# Reading a minibinder's interface with elongation factor G

The target was domain IV of elongation factor G from Micromonospora: MSDRPDWTTPIRALHVRHGTQTACGGIAIVLADVEPHPAYAFTTRFDGRPPGPADLRQECVDGFADGMRTELARLCGGQPPPVRVVLRRILVHDVDSSAAINRAAGRLAAAEAVRRATAGRH

The starting design was an 81-residue minibinder: MSLEEKLKEAAERDPQEFMEIGFDYVEENQGDPELPEKVRKFAREFEEKYPDLPEDIKELLRDIVLWAEDLAFIKAFRAGR

Co-folded model of the target and the binder:
Amino acid sequence: MSDRPDWTTPIRALHVRHGTQTACGGIAIVLADVEPHPAYAFTTRFDGRPPGPADLRQECVDGFADGMRTELARLCGGQPPPVRVVLRRILVHDVDSSAAINRAAGRLAAAEAVRRATAGRH
Amino acid sequence: MSLEEKLKEAAERDPQEFMEIGFDYVEENQGDPELPEKVRKFAREFEEKYPDLPEDIKELLRDIVLWAEDLAFIKAFRAGR
Repeated sequence: MSDRPDWTTPIRALHVRHGTQTACGGIAIVLADVEPHPAYAFTTRFDGRPPGPADLRQECVDGFADGMRTELARLCGGQPPPVRVVLRRILVHDVDSSAAINRAAGRLAAAEAVRRATAGRH
Repeated sequence: MSLEEKLKEAAERDPQEFMEIGFDYVEENQGDPELPEKVRKFAREFEEKYPDLPEDIKELLRDIVLWAEDLAFIKAFRAGR
């Protein structure tokens, strides 16, 4: 148990910039926080106006949320940890944004959250 | 007025206005390849000059820096690197 992540302290400003240049590529840019919570939860808390058209925004958000939850579960023993993920900003661009690229960004954000939760024990 | 003066007044009046001034500045100057460095420098100096800024203003200032960096990343991505 000595290196298990500590989810009792908020993690602020998880920022991911991710892009691929393949034919199915795209770009994702997200900013999120992770805060203590009794059970895994996901919410959006955009500052000001929500980005882009609602249907594309939801596609991007769902992709990020899926990638985040799935990777946190994988890294944390099969179940997502007792946290609330708060998505604060997300790039929504009609050509470059998709569920798939945002799912990849979610996986990267999860890995960084675990890294900080492990390092922040000190 | 200078950017610093506009942001200082907005910081005392309205965080939404602070954000809009900063984001507009970044978007207006996004053609400058040195913009991320200039905005990082500005933000650092602004916090040094005004150490008692509210925490929400400090977060917005970081967000303005991130926006400059995000725009540069998008530009590099679209150029094919």

The site lay across the target's strands, where hydrophobic Ile27, Ile29 and Leu31 sat alongside His15, Arg17, Arg88 and Arg89, bordered by largely polar loops. The binder laid helix 4 along this surface.

Each variant was compared with its parent, the best design up to that point. All structures and binding outcomes here were predicted, with no experimental measurements behind them.

## Helix 4 over the central strands

For D70V, predicted binding to the target was lower. In helix 4 of the parent, Asp70 hydrogen-bonded to the target's His15, formed a salt bridge with Arg17 and rested against Ile29. Valine can make neither polar interaction, and the variant could not be placed reliably on the target.

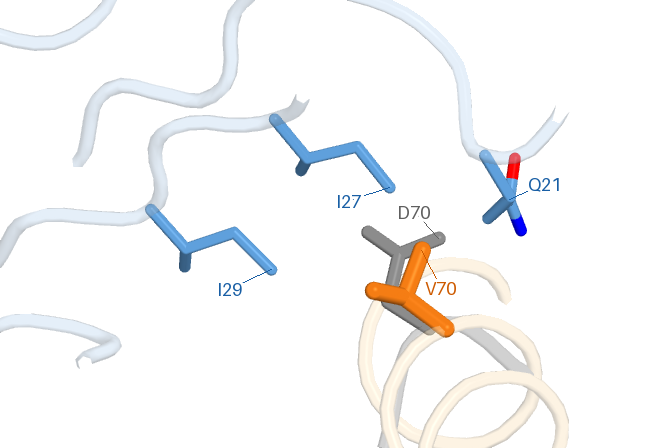
D70V near target Gln21, Ile27 and Ile29, with the parent overlaid on the new pose, the old side chain gray, the new one orange and target residues blue. These views use one predicted model apiece and draw its polar contacts as dashes; the discussion ignores those that don't recur across predictions.

The next mutation was D70I, and the binder's modelled hold was looser. Again, no trustworthy binding arrangement emerged. A larger branched hydrocarbon apparently could not stand in for a small polar group beside the target's His15.

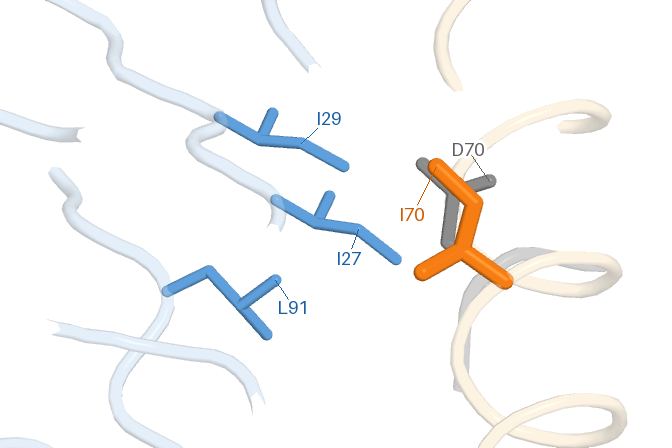
D70I near target Ile27, Ile29 and Leu91, with the parent overlaid on the new pose.

F73A, one helical turn along, yielded a binder predicted to be looser. Phe73 had lain against the target's Arg17, His18, Ile27 and Ile29. With alanine, the binder's placement became uncertain, suggesting that a methyl group left too much of this patch uncovered.

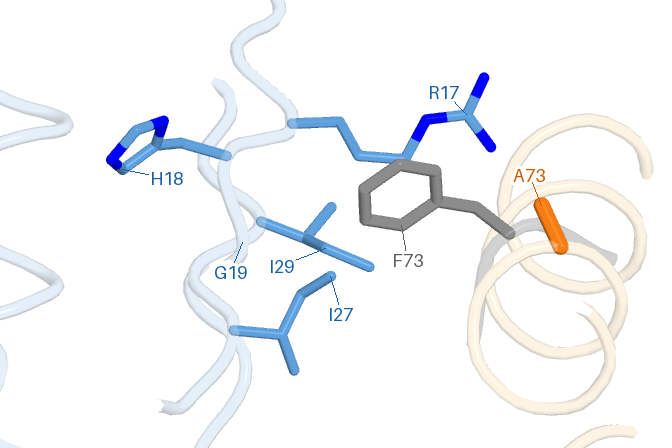
F73A with target Arg17, His18, Gly19, Ile27 and Ile29.

According to the prediction, the F73W variant bound better than the parent. Trp73 kept the contacts with target Arg17, His18 and Ile29, though not Ile27. Elsewhere, binder Trp67 gained contact with target Arg89, while binder Phe77 lost target Gly26. The broader indole ring may have suited a patch combining hydrocarbon with arginine's flat, charged end. F73W was carried forward.

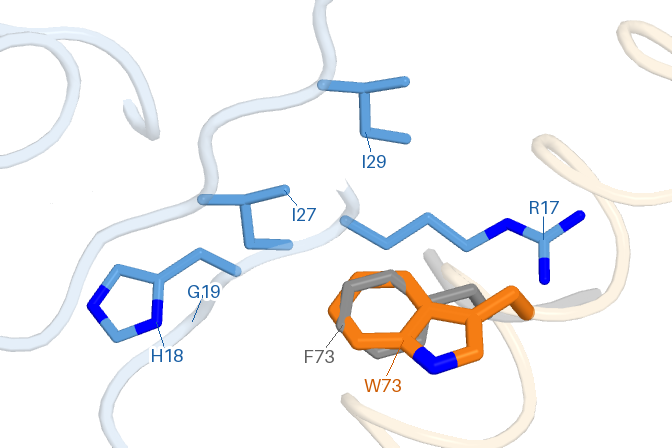
F73W with target Arg17, His18, Gly19, Ile27 and Ile29.

For E69M, computed binding fell. Glu69 in helix 4 had formed a salt bridge with target Arg17, which methionine only grazed. Binder Trp73 regained target Ile27, but binder Trp67 lost target Arg89. These shifts did not establish a cause, and the missing salt bridge need not have been responsible.

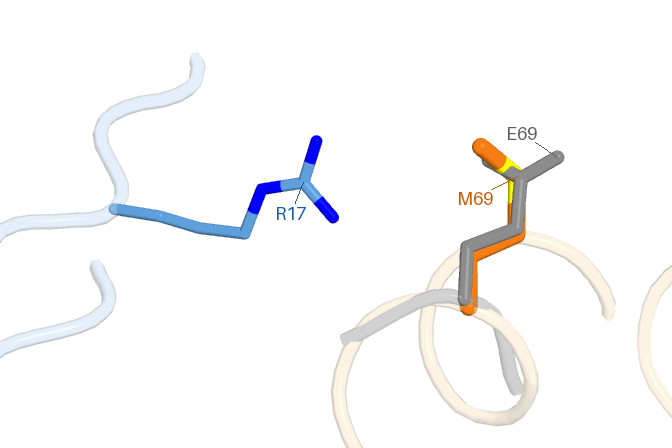
E69M with target Arg17.

## Helix 4 beside Asp47, Arg88 and Arg89 of the target

With D63H, the predicted hold became far tighter. Binder Asp63 had paired with target Arg88, but it also sat close to the negative charge of target Asp47. Histidine gave up the salt bridge, packed against Leu31 and Asp47, and hydrogen-bonded to Asp47.

In binder helix 2, Gln16 gained a hydrogen bond to the backbone of target Gly48, and Glu20 gained packing and a salt bridge with target Arg49. Replacing repulsion with a hydrogen bond plausibly let this target loop settle against both helices. D63H joined the parent.

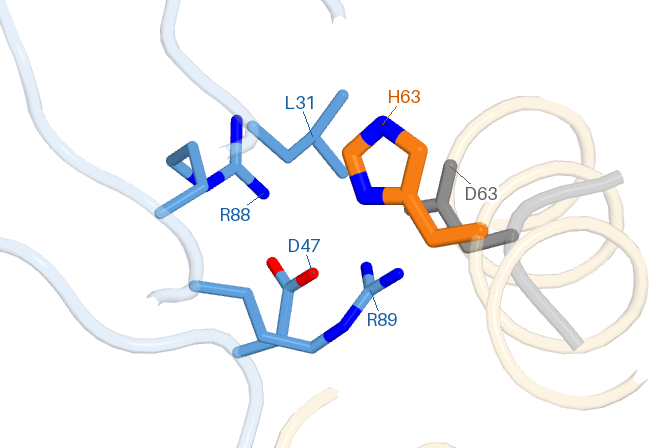
D63H with target Leu31, Asp47, Arg88 and Arg89.

H63V, applied to this new parent, gave a weaker binder in the prediction. Valine still touched target Leu31 but lost both packing and hydrogen bonding with Asp47, and binder Leu66 lost its own contact with Leu31. Simply avoiding a negative charge therefore seemed insufficient to match histidine.

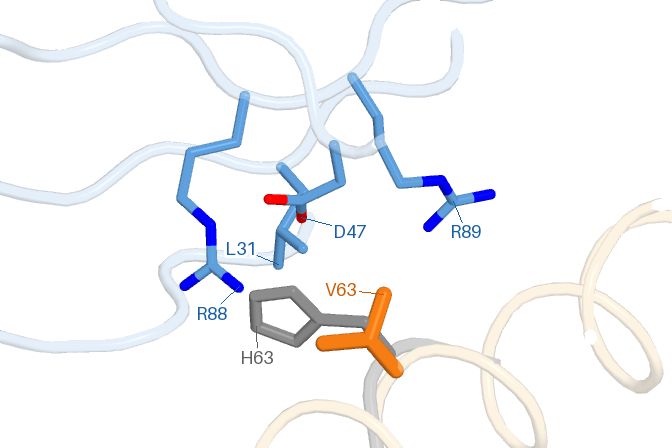
H63V with target Leu31, Asp47, Arg88 and Arg89.

The D70Y variant was predicted to bind far worse than the parent. By now, binder Asp70 formed salt bridges with both Arg17 and Arg89 of the target, alongside its His15 and Ile29 contacts. Tyrosine left the complex without a dependable arrangement, perhaps because its ring was too bulky to put its hydroxyl where a short side chain could bond.

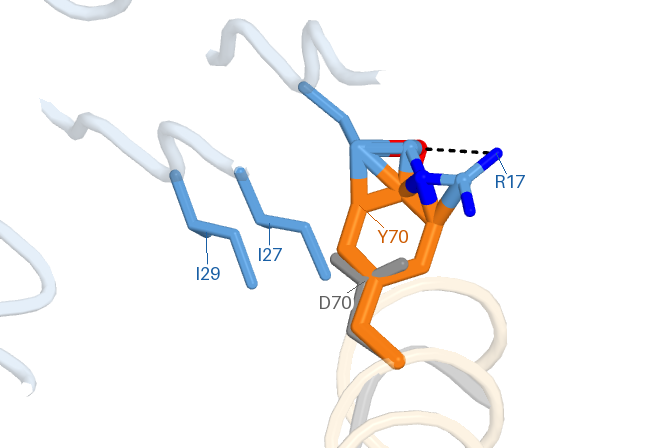
D70Y near target Arg17, Ile27 and Ile29, with the parent overlaid on the new pose.

## Helix 2 and the target's Gly48 loop

For F23E, predicted binding was higher. Phe23 in helix 2 had leaned on target Asp47 and Arg89, whereas glutamate lay against Gly48 and hydrogen-bonded to the backbone of Arg49. Binder Met19 and Leu60 gained contacts with target Gly48 and Asp47, respectively, although binder Glu20 lost its salt bridge.

An exposed loop backbone offers hydrogen bonds that a phenyl ring cannot satisfy, which may explain the preference. F23E was kept alongside F73W and D63H.

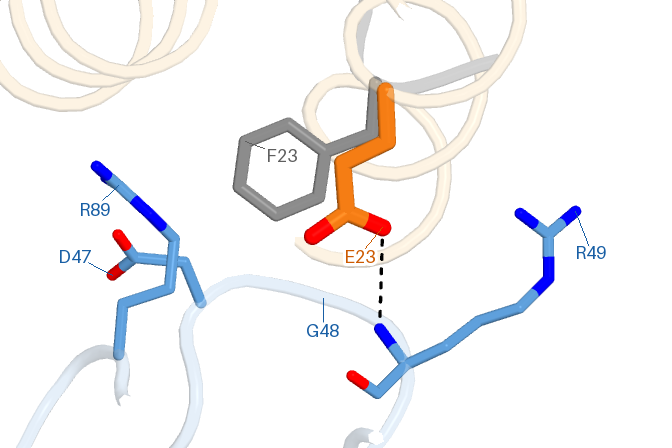
F23E with target Asp47, Gly48, Arg49 and Arg89.

## Side chains along both helices

The next mutation, F77L, left the modelled hold neither tighter nor looser. Late in helix 4, Phe77 had covered target Gly19, Thr20, Gln21 and Ile27. Leucine retained only Gly19 and Ile27, which was apparently enough. The parent kept phenylalanine.

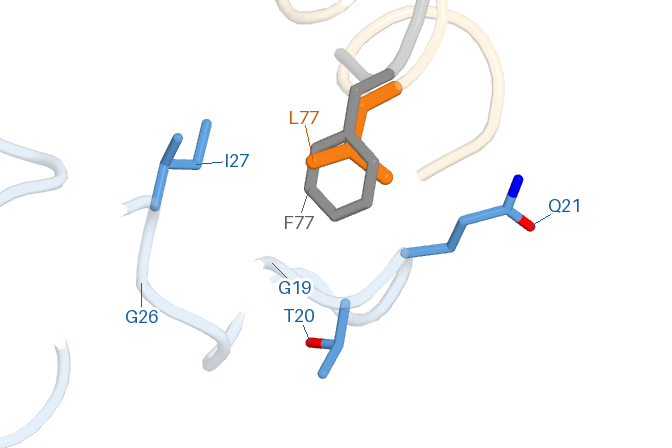
F77L with target Gly19, Thr20, Gln21, Gly26 and Ile27.

E69G yielded a binder computed to be about equivalent to the parent. The salt bridge to target Arg17 disappeared, as did one between binder Glu59 and target Arg12. Since glycine and methionine both gave up the Arg17 pairing, that loss alone was a poor explanation for E69M, although the two had different parents.

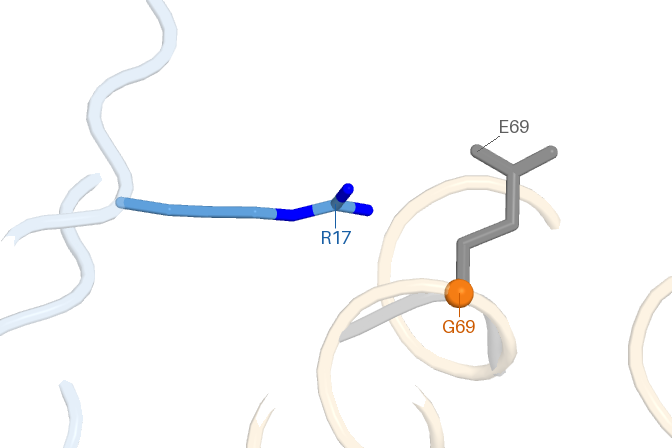
E69G with target Arg17.

By prediction, the E20T variant bound much like the parent. Glu20 in helix 2 had rested against target Arg49, while the shorter threonine scarcely reached Gly48 or Arg49. That packing seemed to contribute little.

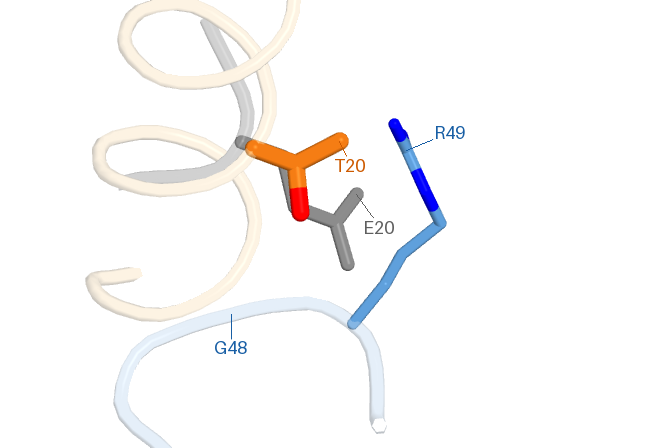
E20T with target Gly48 and Arg49.

For D70S, expected binding held about steady. Serine lost the salt bridges to target Arg17 and Arg89 but preserved the His15 hydrogen bond and Ile29 contact. Binder Glu20 regained its salt bridge with target Arg49, and binder His63 and Trp67 picked up target Arg88 and Ile29, respectively.

Set against valine, isoleucine and tyrosine, serine suggested that small size and hydrogen bonding mattered more here than charge, though the added contacts may have compensated. Asp70 stayed in the parent.

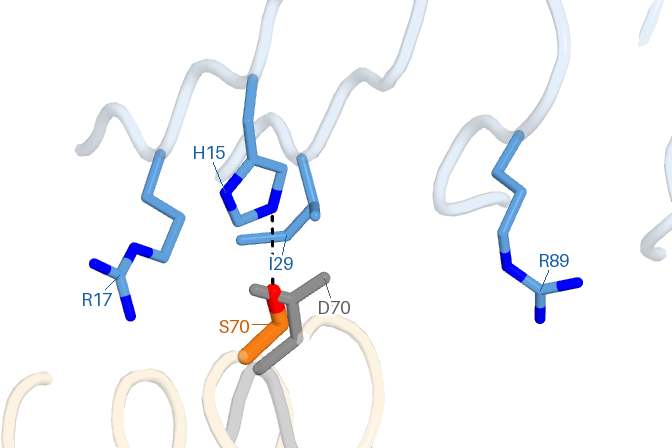
D70S with target His15, Arg17, Ile29 and Arg89.

## Helix 4 and the binder's tail

With R81L, the predicted grip was essentially unchanged. The binder's terminal Arg81 had made backbone-mediated hydrogen bonds with target Gln21 and Gly26, plus a salt bridge with Asp96. Leucine found no lasting contact, while binder Phe77 gained a backbone hydrogen bond with Gln21. Polar contacts at a chain end may be worth little because water competes for them.

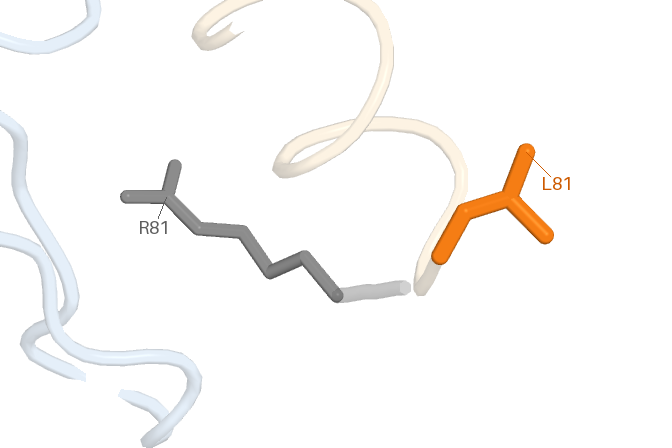
R81L, with the parent overlaid on the new pose and no target residue close enough to draw.

L66I, in the middle of helix 4, produced a binder modelled as roughly equal to the parent. Leu66 had touched target His15 and Leu31. Isoleucine kept only His15, and binder Glu69 lost its salt bridge with target Arg17. The position appeared to tolerate a differently branched hydrocarbon.

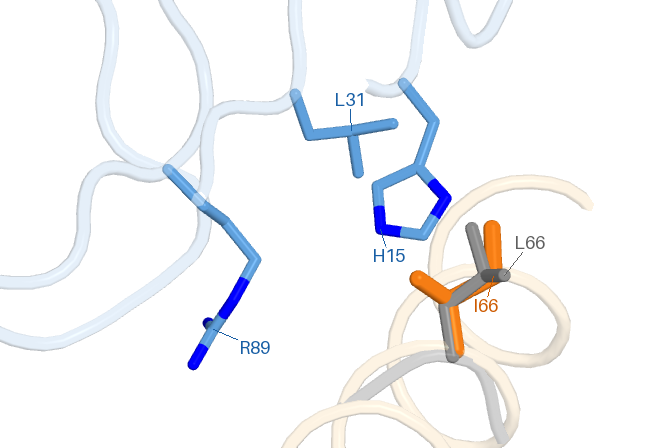
L66I with target His15, Leu31 and Arg89.

The prediction had the G80Y variant binding about as well as the parent. Gly80, at the end of helix 4, had only brushed target Gln21, and tyrosine made no consistent contact. The added ring seemingly had nothing to rest on.

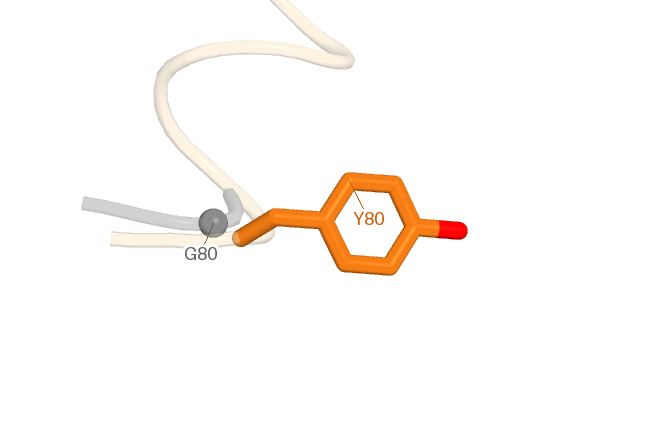
G80Y, with no target residue close enough to draw.

For F77Y, computed binding stayed about level. Like phenylalanine, tyrosine covered target Gly19 and Ile27, but it exchanged packing against Thr20 and Gln21 for a hydrogen bond to the Thr20 backbone. The trade appeared even, and the parent was retained.

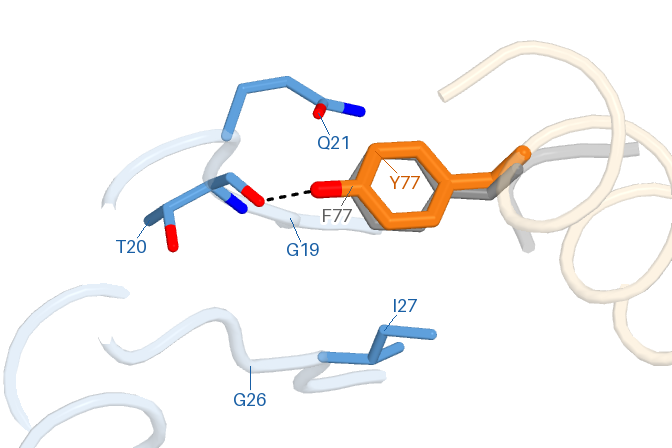
F77Y with target Gly19, Thr20, Gln21, Gly26 and Ile27.

## The whole interface

The best design combined F23E, D63H and F73W, and was predicted to bind far better than the start: MSLEEKLKEAAERDPQEFMEIGEDYVEENQGDPELPEKVRKFAREFEEKYPDLPEDIKELLRHIVLWAEDLAWIKAFRAGR

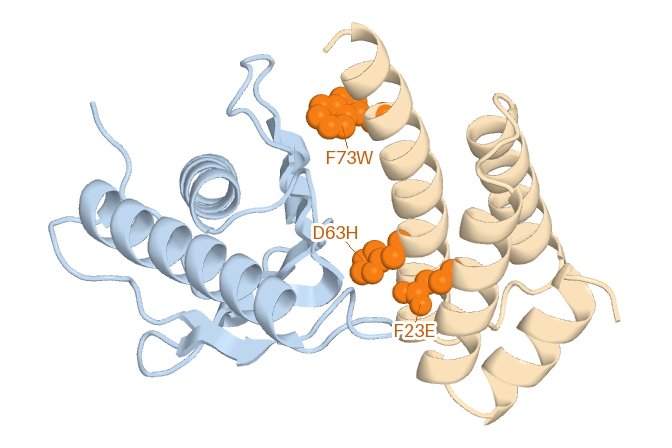
The final complex, with the target pale blue, the binder pale orange and side chains that differ from the start as orange spheres.

The predictions favored a binder anchored by three positions on helix 4. Position 73 called for a large aromatic over target Arg17 and Ile29, with tryptophan the best tried. Position 70 suited a small hydrogen-bonding residue, aspartate or serine, beside target His15. Position 63 preferred histidine, which reached both Leu31 and Asp47 of the target. On helix 2, glutamate at 23 outdid phenylalanine against the target's loop backbone.

Binder positions 20, 66, 77, 80 and 81 tolerated the substitutions tried, with every residue at 77 still covering target Gly19 and Ile27. The predictions argued against hydrophobic or bulky residues at 70, alanine at 73, methionine at 69, and either aspartate or valine at 63 beside the target's Asp47.